Interviewer: The target is an ACT domain-containing protein from Actinomycetes: MLLRIRVRLPDRPGSLGQVARTLGAAGADVVQMAVLERDNGRAMDDFTVVWPAGAATDRLAEGLGSVPGVEVVGIWPTVEPQGAFPDAAVIGQVAAVPEHGARILADAVPAILSADWAGLAELEGEGGAVLVHVSAGGVPGTGLPGLLPLRPRAFTAPDGTRYALCPLAKGSLALVVARTGAPPFHRTEVFRLEQLAGAADAVLYADRPLF

The starting minibinder is: MSRSEYEDILARSQRLLSELGKRSISEISRELREIAEELLESPVELARENGREILRLLRKVKTRKELAAAVALAVLMTSPTNINLRFKLAEESS

Predicted complex (target, then binder):
Amino acid sequence: MLLRIRVRLPDRPGSLGQVARTLGAAGADVVQMAVLERDNGRAMDDFTVVWPAGAATDRLAEGLGSVPGVEVVGIWPTVEPQGAFPDAAVIGQVAAVPEHGARILADAVPAILSADWAGLAELEGEGGAVLVHVSAGGVPGTGLPGLLPLRPRAFTAPDGTRYALCPLAKGSLALVVARTGAPPFHRTEVFRLEQLAGAADAVLYADRPLF
Amino acid sequence: MSRSEYEDILARSQRLLSELGKRSISEISRELREIAEELLESPVELARENGREILRLLRKVKTRKELAAAVALAVLMTSPTNINLRFKLAEESS
């Protein structure tokens, strides 16, 4: 299975190598990484690792937490996004089938952001929201939280569910992303969501003829 | 290439993305090619590789779908997480 691991660590030579060696010693095979932030001598990095299915992660968390200056922010399951450039591939699919483009985007976001589900919501007049589409396998256990103001942002609901959202369809829809047992969506994850939504809107609601 | 130069590429790529439906394929392709060629001049191999991939996609562009994929790639390759990764890789190789 794949795990996404988020850590805070010192931003200096050797620190990344020590984390990578600790992951390898625990049996985690690193297949991807991202650097979410580098600020004031500290970094926040994500690792995607291959991990034995059904194996407990307690040793992995303890091993990482024992490395000086390293804080484990989260360890949660993920899936591999399609292709080497998943965001570009999704926008190509949106362009190919514009009548379903918003749904295509919502269906791809969970793999891209290591989330449980994504959906399209219409906002009702009193700040309520109704999902008009939910990604495959998404089953929200409760109603949506308040989605106003409709702007790119992340928040955590009282039940602990992590949300990110941004406008889609020129603000007529909210693109909503949800995960549990994971860290809050980082500002760079919200930025990625916003850029995907902006690209989809540019394709779906263009005024210019193709010819 | 400095951090501010990568941030300029991001801003230009985001503008191209917002203009996909409003400008001709040839106009957007020309500007995206310029961005890719600037990436090819980066001292970081990952940035040069990204520029080459954008150019490969541009060679095949005949539809707005194909153009959208190439522009999205430019935006994603200059995102904050990719800028941070590029500088970390440059530090490791020096």

Designer: Every structure and binding effect here is computed rather than measured.

Interviewer: Does N50A+K65R strengthen or weaken the complex?

Designer: It is predicted to strengthen it, making this candidate the incumbent, the design to beat. In binder helix 4, Arg65 keeps lysine's contact with target Ala95, reaches Pro98 and Val203, and adds backbone hydrogen bonds and a salt bridge to Asp207. Binder Ala50 grazes target Phe85, where asparagine had no lasting contact. Neither swap can take sole credit.

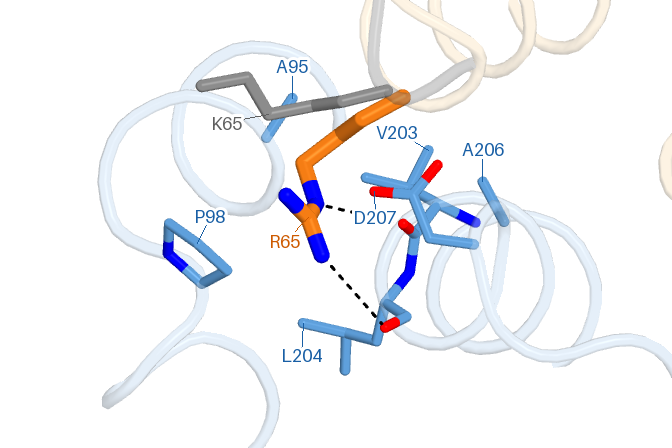
K65R, with the old side chain gray, the new one orange, and target residues including Ala95, Pro98, Val203 and Asp207 blue. These views use one predicted model apiece and draw its polar contacts as dashes; only those that persist from model to model count as bonds in the text.

Interviewer: How does L73S bind compared with the incumbent?

Designer: Far more tightly, by prediction, and it becomes the incumbent. Leu73 in binder helix 4 rested against target Ala88, which serine only brushes. Binder Ala72 and Leu76 now meet target Ala199, and binder Ala50 settles against target Phe85. The smaller side chain may let the helices seat better.

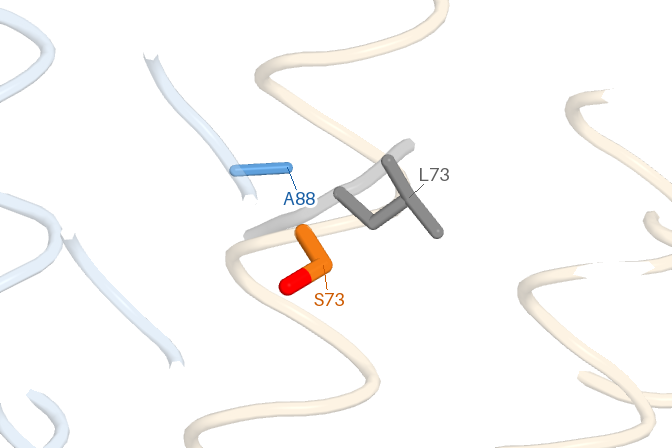
L73S beside target Ala88.

Interviewer: True or false: N82T and the incumbent bind about equally?

Designer: True, as modelled, so the swap is left out. Asn82 in binder helix 5 only skims target Ala84 and Phe85, so threonine probably gives up little by losing touch.

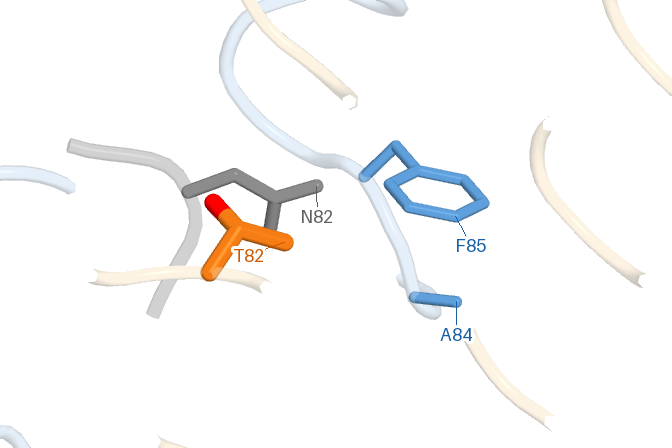
N82T near target Ala84 and Phe85.

Interviewer: Does N82I strengthen or weaken the complex?

Designer: Neither, in the prediction, and binder Asn82 stays. Isoleucine makes fuller contact with target Phe85, while binder Leu76 leaves target Ala199. The gain and loss may offset each other.

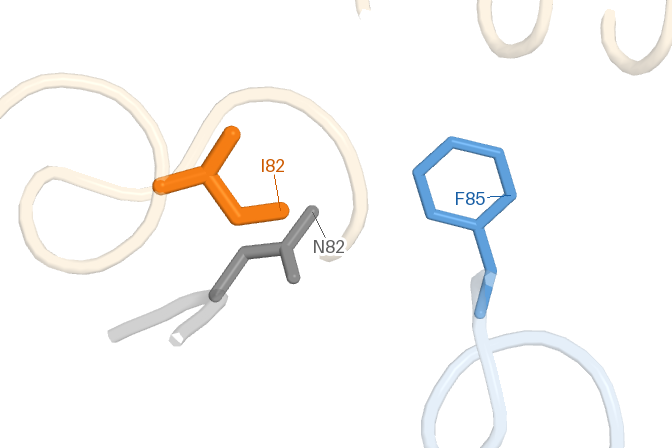
N82I beside target Phe85.

Interviewer: Describe how L17Q+R64L binds relative to the incumbent.

Designer: Predicted binding is weaker, so both swaps are dropped. In binder helix 1, Gln17 meets target Ala202 as leucine did. In helix 4, Leu64 leans on target Ala206 and Asp207, which arginine hardly reached. A polar amide against alanine or a greasy side chain beside aspartate could each be costly.

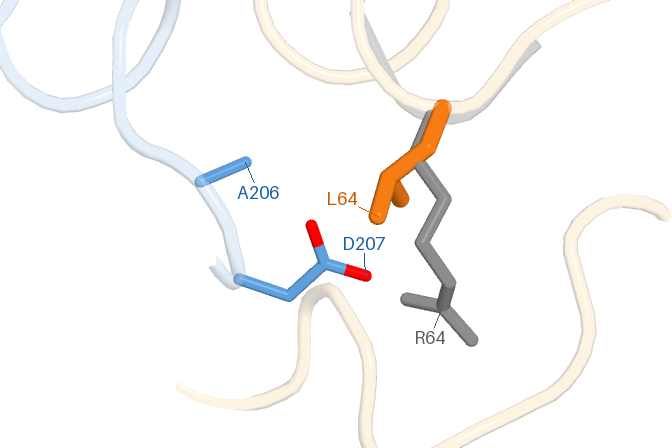
R64L near target Ala206 and Asp207.

Interviewer: Suppose I claim M77Q+T81S binds about as well as the incumbent.

Designer: False; it is predicted to bind far worse and is discarded. Met77 in binder helix 4 covers target Phe85 and Ala88, while glutamine keeps only Phe85. Thr81 in helix 5 contacts target Phe191 and Arg192 and hydrogen-bonds to Gln195; serine loses these and just grazes Val35 and Thr188. Both swaps remove nonpolar surface, so either could contribute.

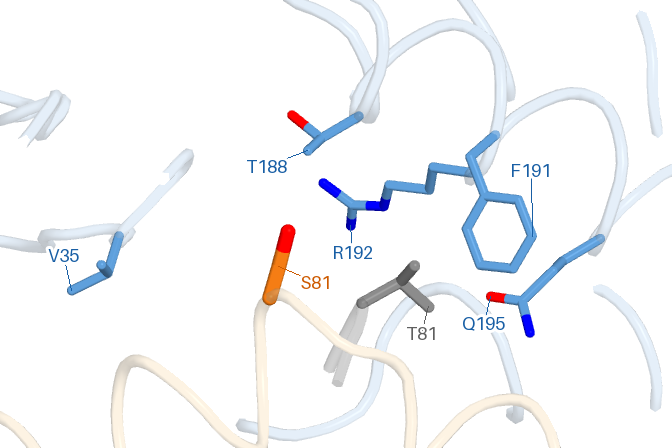
T81S with target Val35, Thr188, Phe191, Arg192 and Gln195.

Interviewer: Is the complex stronger or weaker with E49N?

Designer: Neither, as computed, so the incumbent stands. Glutamate and asparagine at this position in binder helix 3 both lie against target Phe85, suggesting that the contact needs no charge.

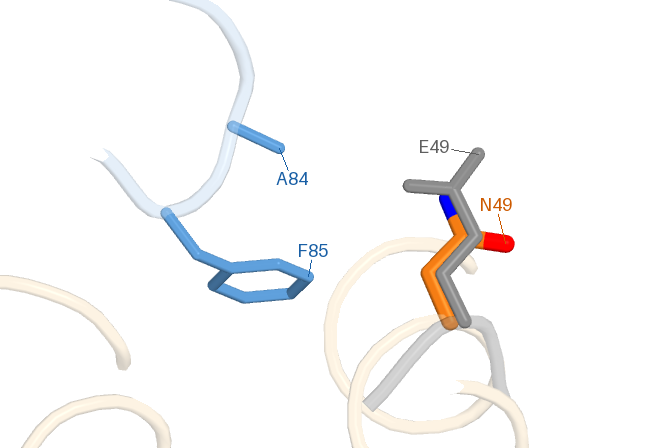
E49N near target Ala84 and Phe85.

Interviewer: How does R64P compare with the incumbent?

Designer: It is expected to bind about the same and is not kept. Proline in binder helix 4 sits against target Ala206, which arginine only skimmed, while binder Leu17 loses target Ala202. Arginine seems dispensable here.

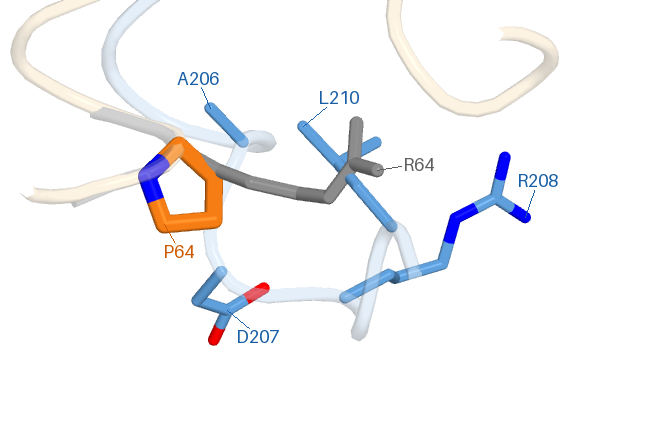
R64P with target Ala206, Asp207, Arg208 and Leu210.

Interviewer: L46Y and the incumbent bind about equally: true or false?

Designer: True, by prediction, so Leu46 stays in binder helix 3. Both side chains contact target Phe85, and binder Glu53 joins in with tyrosine present. The aromatic ring offers no apparent advantage.

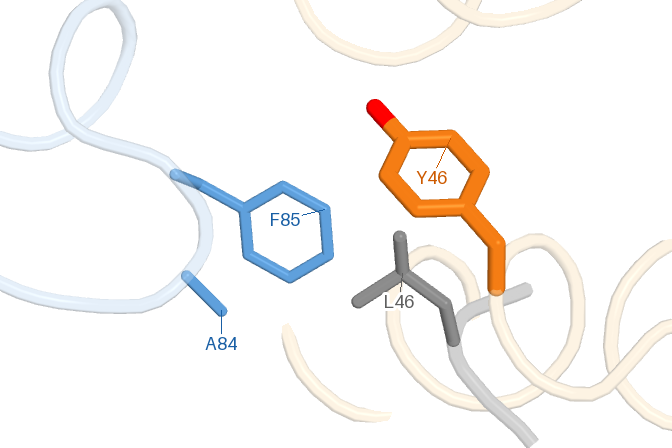
L46Y beside target Ala84 and Phe85.

Interviewer: Does R86F strengthen or weaken the complex?

Designer: It strengthens the modelled complex and becomes the incumbent. Arg86 in binder helix 5 hydrogen-bonded to the backbone of target Val35, whereas phenylalanine has no lasting target contact. The benefit may be indirect: binder Asn84 and Leu85 now rest on Val35, and binder Ser73 on target Ala88.

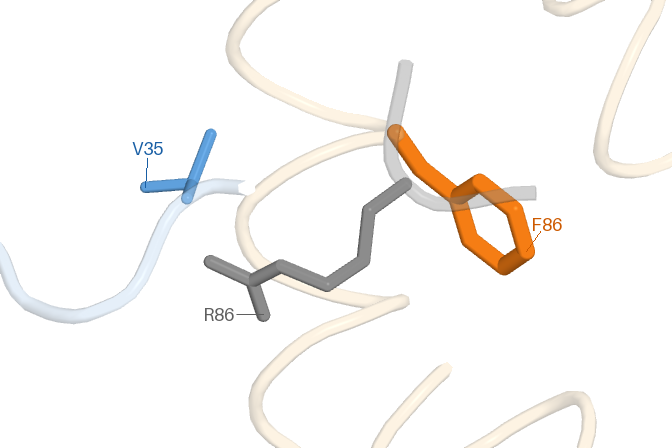
R86F near target Val35.

Interviewer: Describe the binding of K88Y against that incumbent.

Designer: Predicted binding is much the same, so Lys88 remains in binder helix 5. Lysine forms a salt bridge with target Asp11 but sits near the like-charged Arg38. Tyrosine keeps target Leu16 and Val35, adds packing against Met33 and Arg38, and hydrogen-bonds to Asp45, perhaps just repaying the lost bridge.

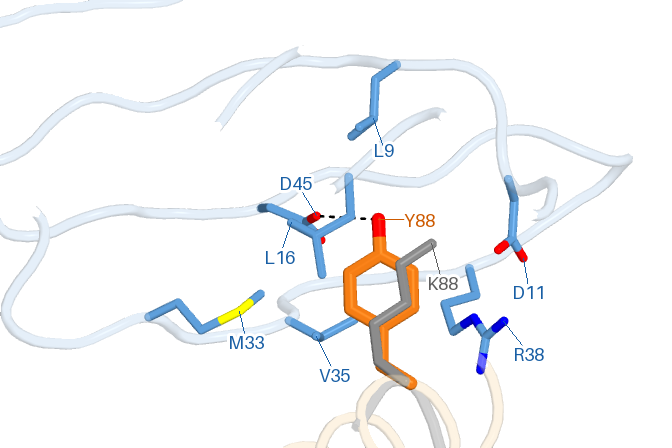
K88Y among target Asp11, Leu16, Met33, Val35, Arg38 and Asp45.

Interviewer: Is it true that E91A binds about as well as the incumbent?

Designer: Yes, as computed, and it is set aside. Glu91 in binder helix 5 pairs with target Arg38 but lies near the negative Asp11. Alanine removes attraction and repulsion together, which may cancel, and binder Lys88 gains a bridge to target Asp45.

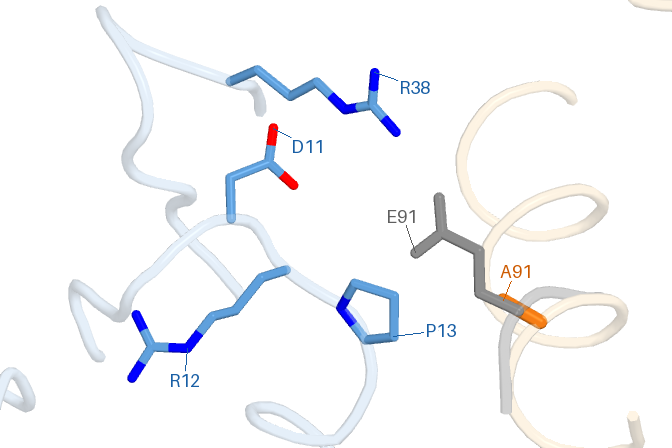
E91A with target Asp11, Arg12, Pro13 and Arg38.

Interviewer: Does A68S+S73K make the complex stronger or weaker?

Designer: Weaker, by prediction, so neither swap is kept. These positions in binder helix 4 still contact target Val203 and Ala88, respectively, but binder Arg65 loses target Ala95 and Val203, and binder Leu85 loses target Val35. Lysine's bulk may disturb the seating, as leucine's seemingly did, though a hydroxyl against valine could also hurt.

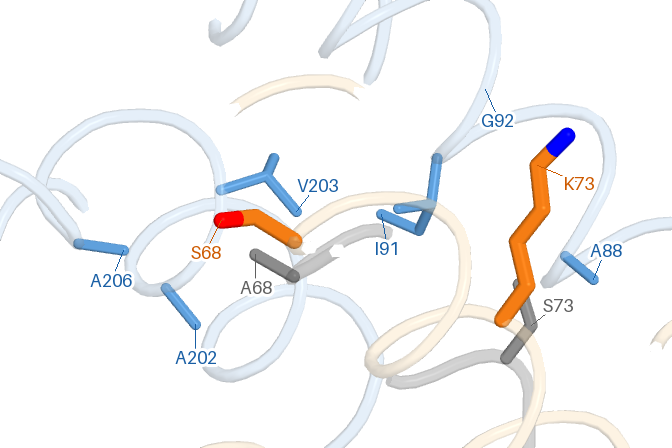
A68S+S73K with target residues including Ala88, Ile91 and Val203.

Interviewer: How does N84M bind next to the incumbent?

Designer: About as tightly in the model, so Asn84 stays in binder helix 5. Both side chains lie against target Val35 and Arg38, so methionine's nonpolar length finds no new partner. Binder Lys88 trades its bridge from target Asp11 to Asp45.

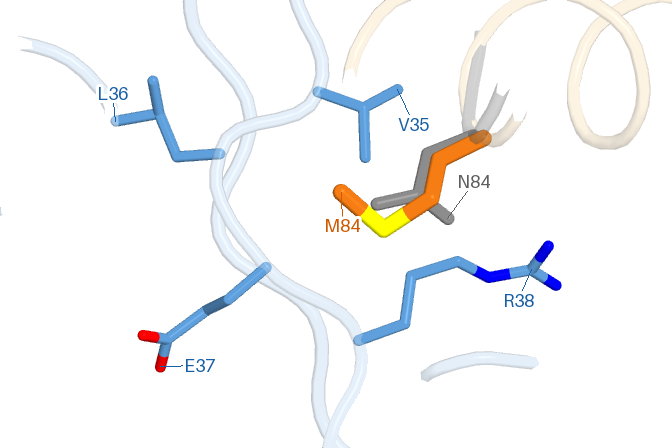
N84M along target Val35, Leu36, Glu37 and Arg38.

Interviewer: True or false: A69N+P80W roughly matches the incumbent?

Designer: True for predicted binding, and neither swap carries forward. In binder helix 4, Asn69 replaces alanine's glancing contacts with packing against target Ala95 and a hydrogen bond to the Gly92 backbone. In helix 5, Trp80 exchanges proline's contact with target Phe191 for Leu36, Glu37 and Thr188. Binder Ser73 and Leu85 each lose a partner, possibly offsetting the gains.

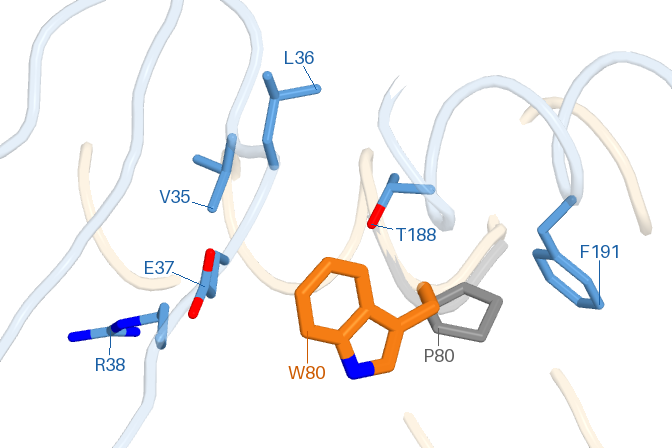
P80W with target residues including Leu36, Glu37, Thr188 and Phe191.

Interviewer: Does R65M+M77I strengthen or weaken the complex?

Designer: It is predicted to weaken it, so the incumbent holds. In binder helix 4, Met65 keeps target Ala95, Pro98 and Val203 but loses the salt bridge to Asp207. Binder Ile77 meets target Phe85 and Ala88, as methionine did. This candidate alone cannot separate lost charge from altered shape.

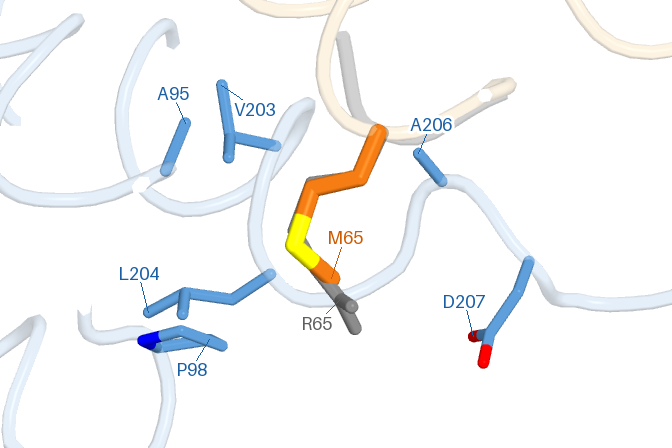
R65M with target residues including Ala95, Pro98, Val203 and Asp207.

Interviewer: How does R65M alone compare with the incumbent?

Designer: It is predicted to bind about equally and is not adopted. Again the packing survives and the bridge to target Asp207 goes, so that bridge appears dispensable. This points to M77I, alone or in combination, behind the pair's loss. Branched isoleucine may fit less well than flexible methionine, though the contacts don't show why.

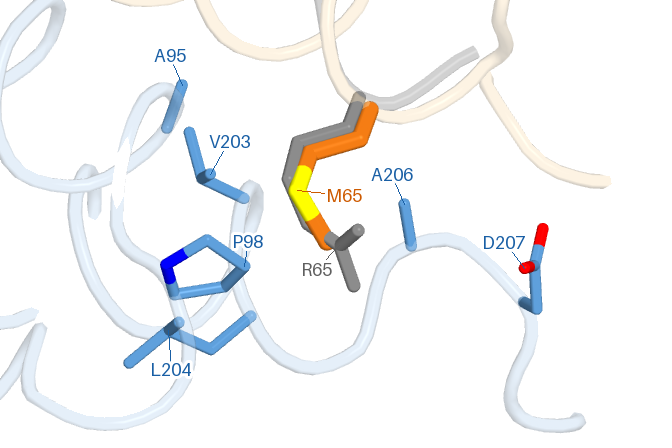
R65M beside target Ala95, Pro98, Val203 and Asp207.

Interviewer: Which design is best overall?

Designer: The one carrying N50A+K65R+L73S+R86F, predicted to bind far better than the start, with a confidently modelled interface: MSRSEYEDILARSQRLLSELGKRSISEISRELREIAEELLESPVELAREAGREILRLLRKVKTRRELAAAVASAVLMTSPTNINLFFKLAEESS

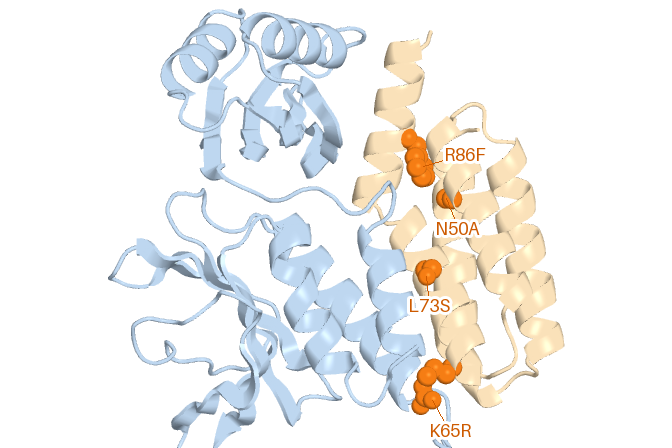
The whole final complex, with the target pale blue, the binder pale orange and the side chains changed by N50A+K65R+L73S+R86F as orange spheres.

Interviewer: What does this target want from a binder?

Designer: The predictions favor a largely nonpolar helix 4 seated closely against the target's helices, with binder Ala68 on target Val203, Ala72 on Ala199, and Leu76 on Asp87, Ile91 and Gln195. They favor small serine at binder position 73, methionine at 77, and a long side chain at 65, where arginine and methionine both serve.

Binder Leu46, Glu49 and Ala50 gather around target Phe85. In helix 5, Pro80 covers target Phe191, while Asn84, Leu85 and Lys88 meet the target strand at Val35. Phenylalanine is preferred to arginine at binder position 86, apparently indirectly. Positions 46, 49, 64, 82, 84, 88 and 91 tolerate the single swaps tried, without predicted gain.

The predictions argue against bulk at binder position 73 and replacing Met77. Less certainly, because those swaps come in pairs, they discourage polar side chains at 17 and 68 and trimming Thr81 to serine.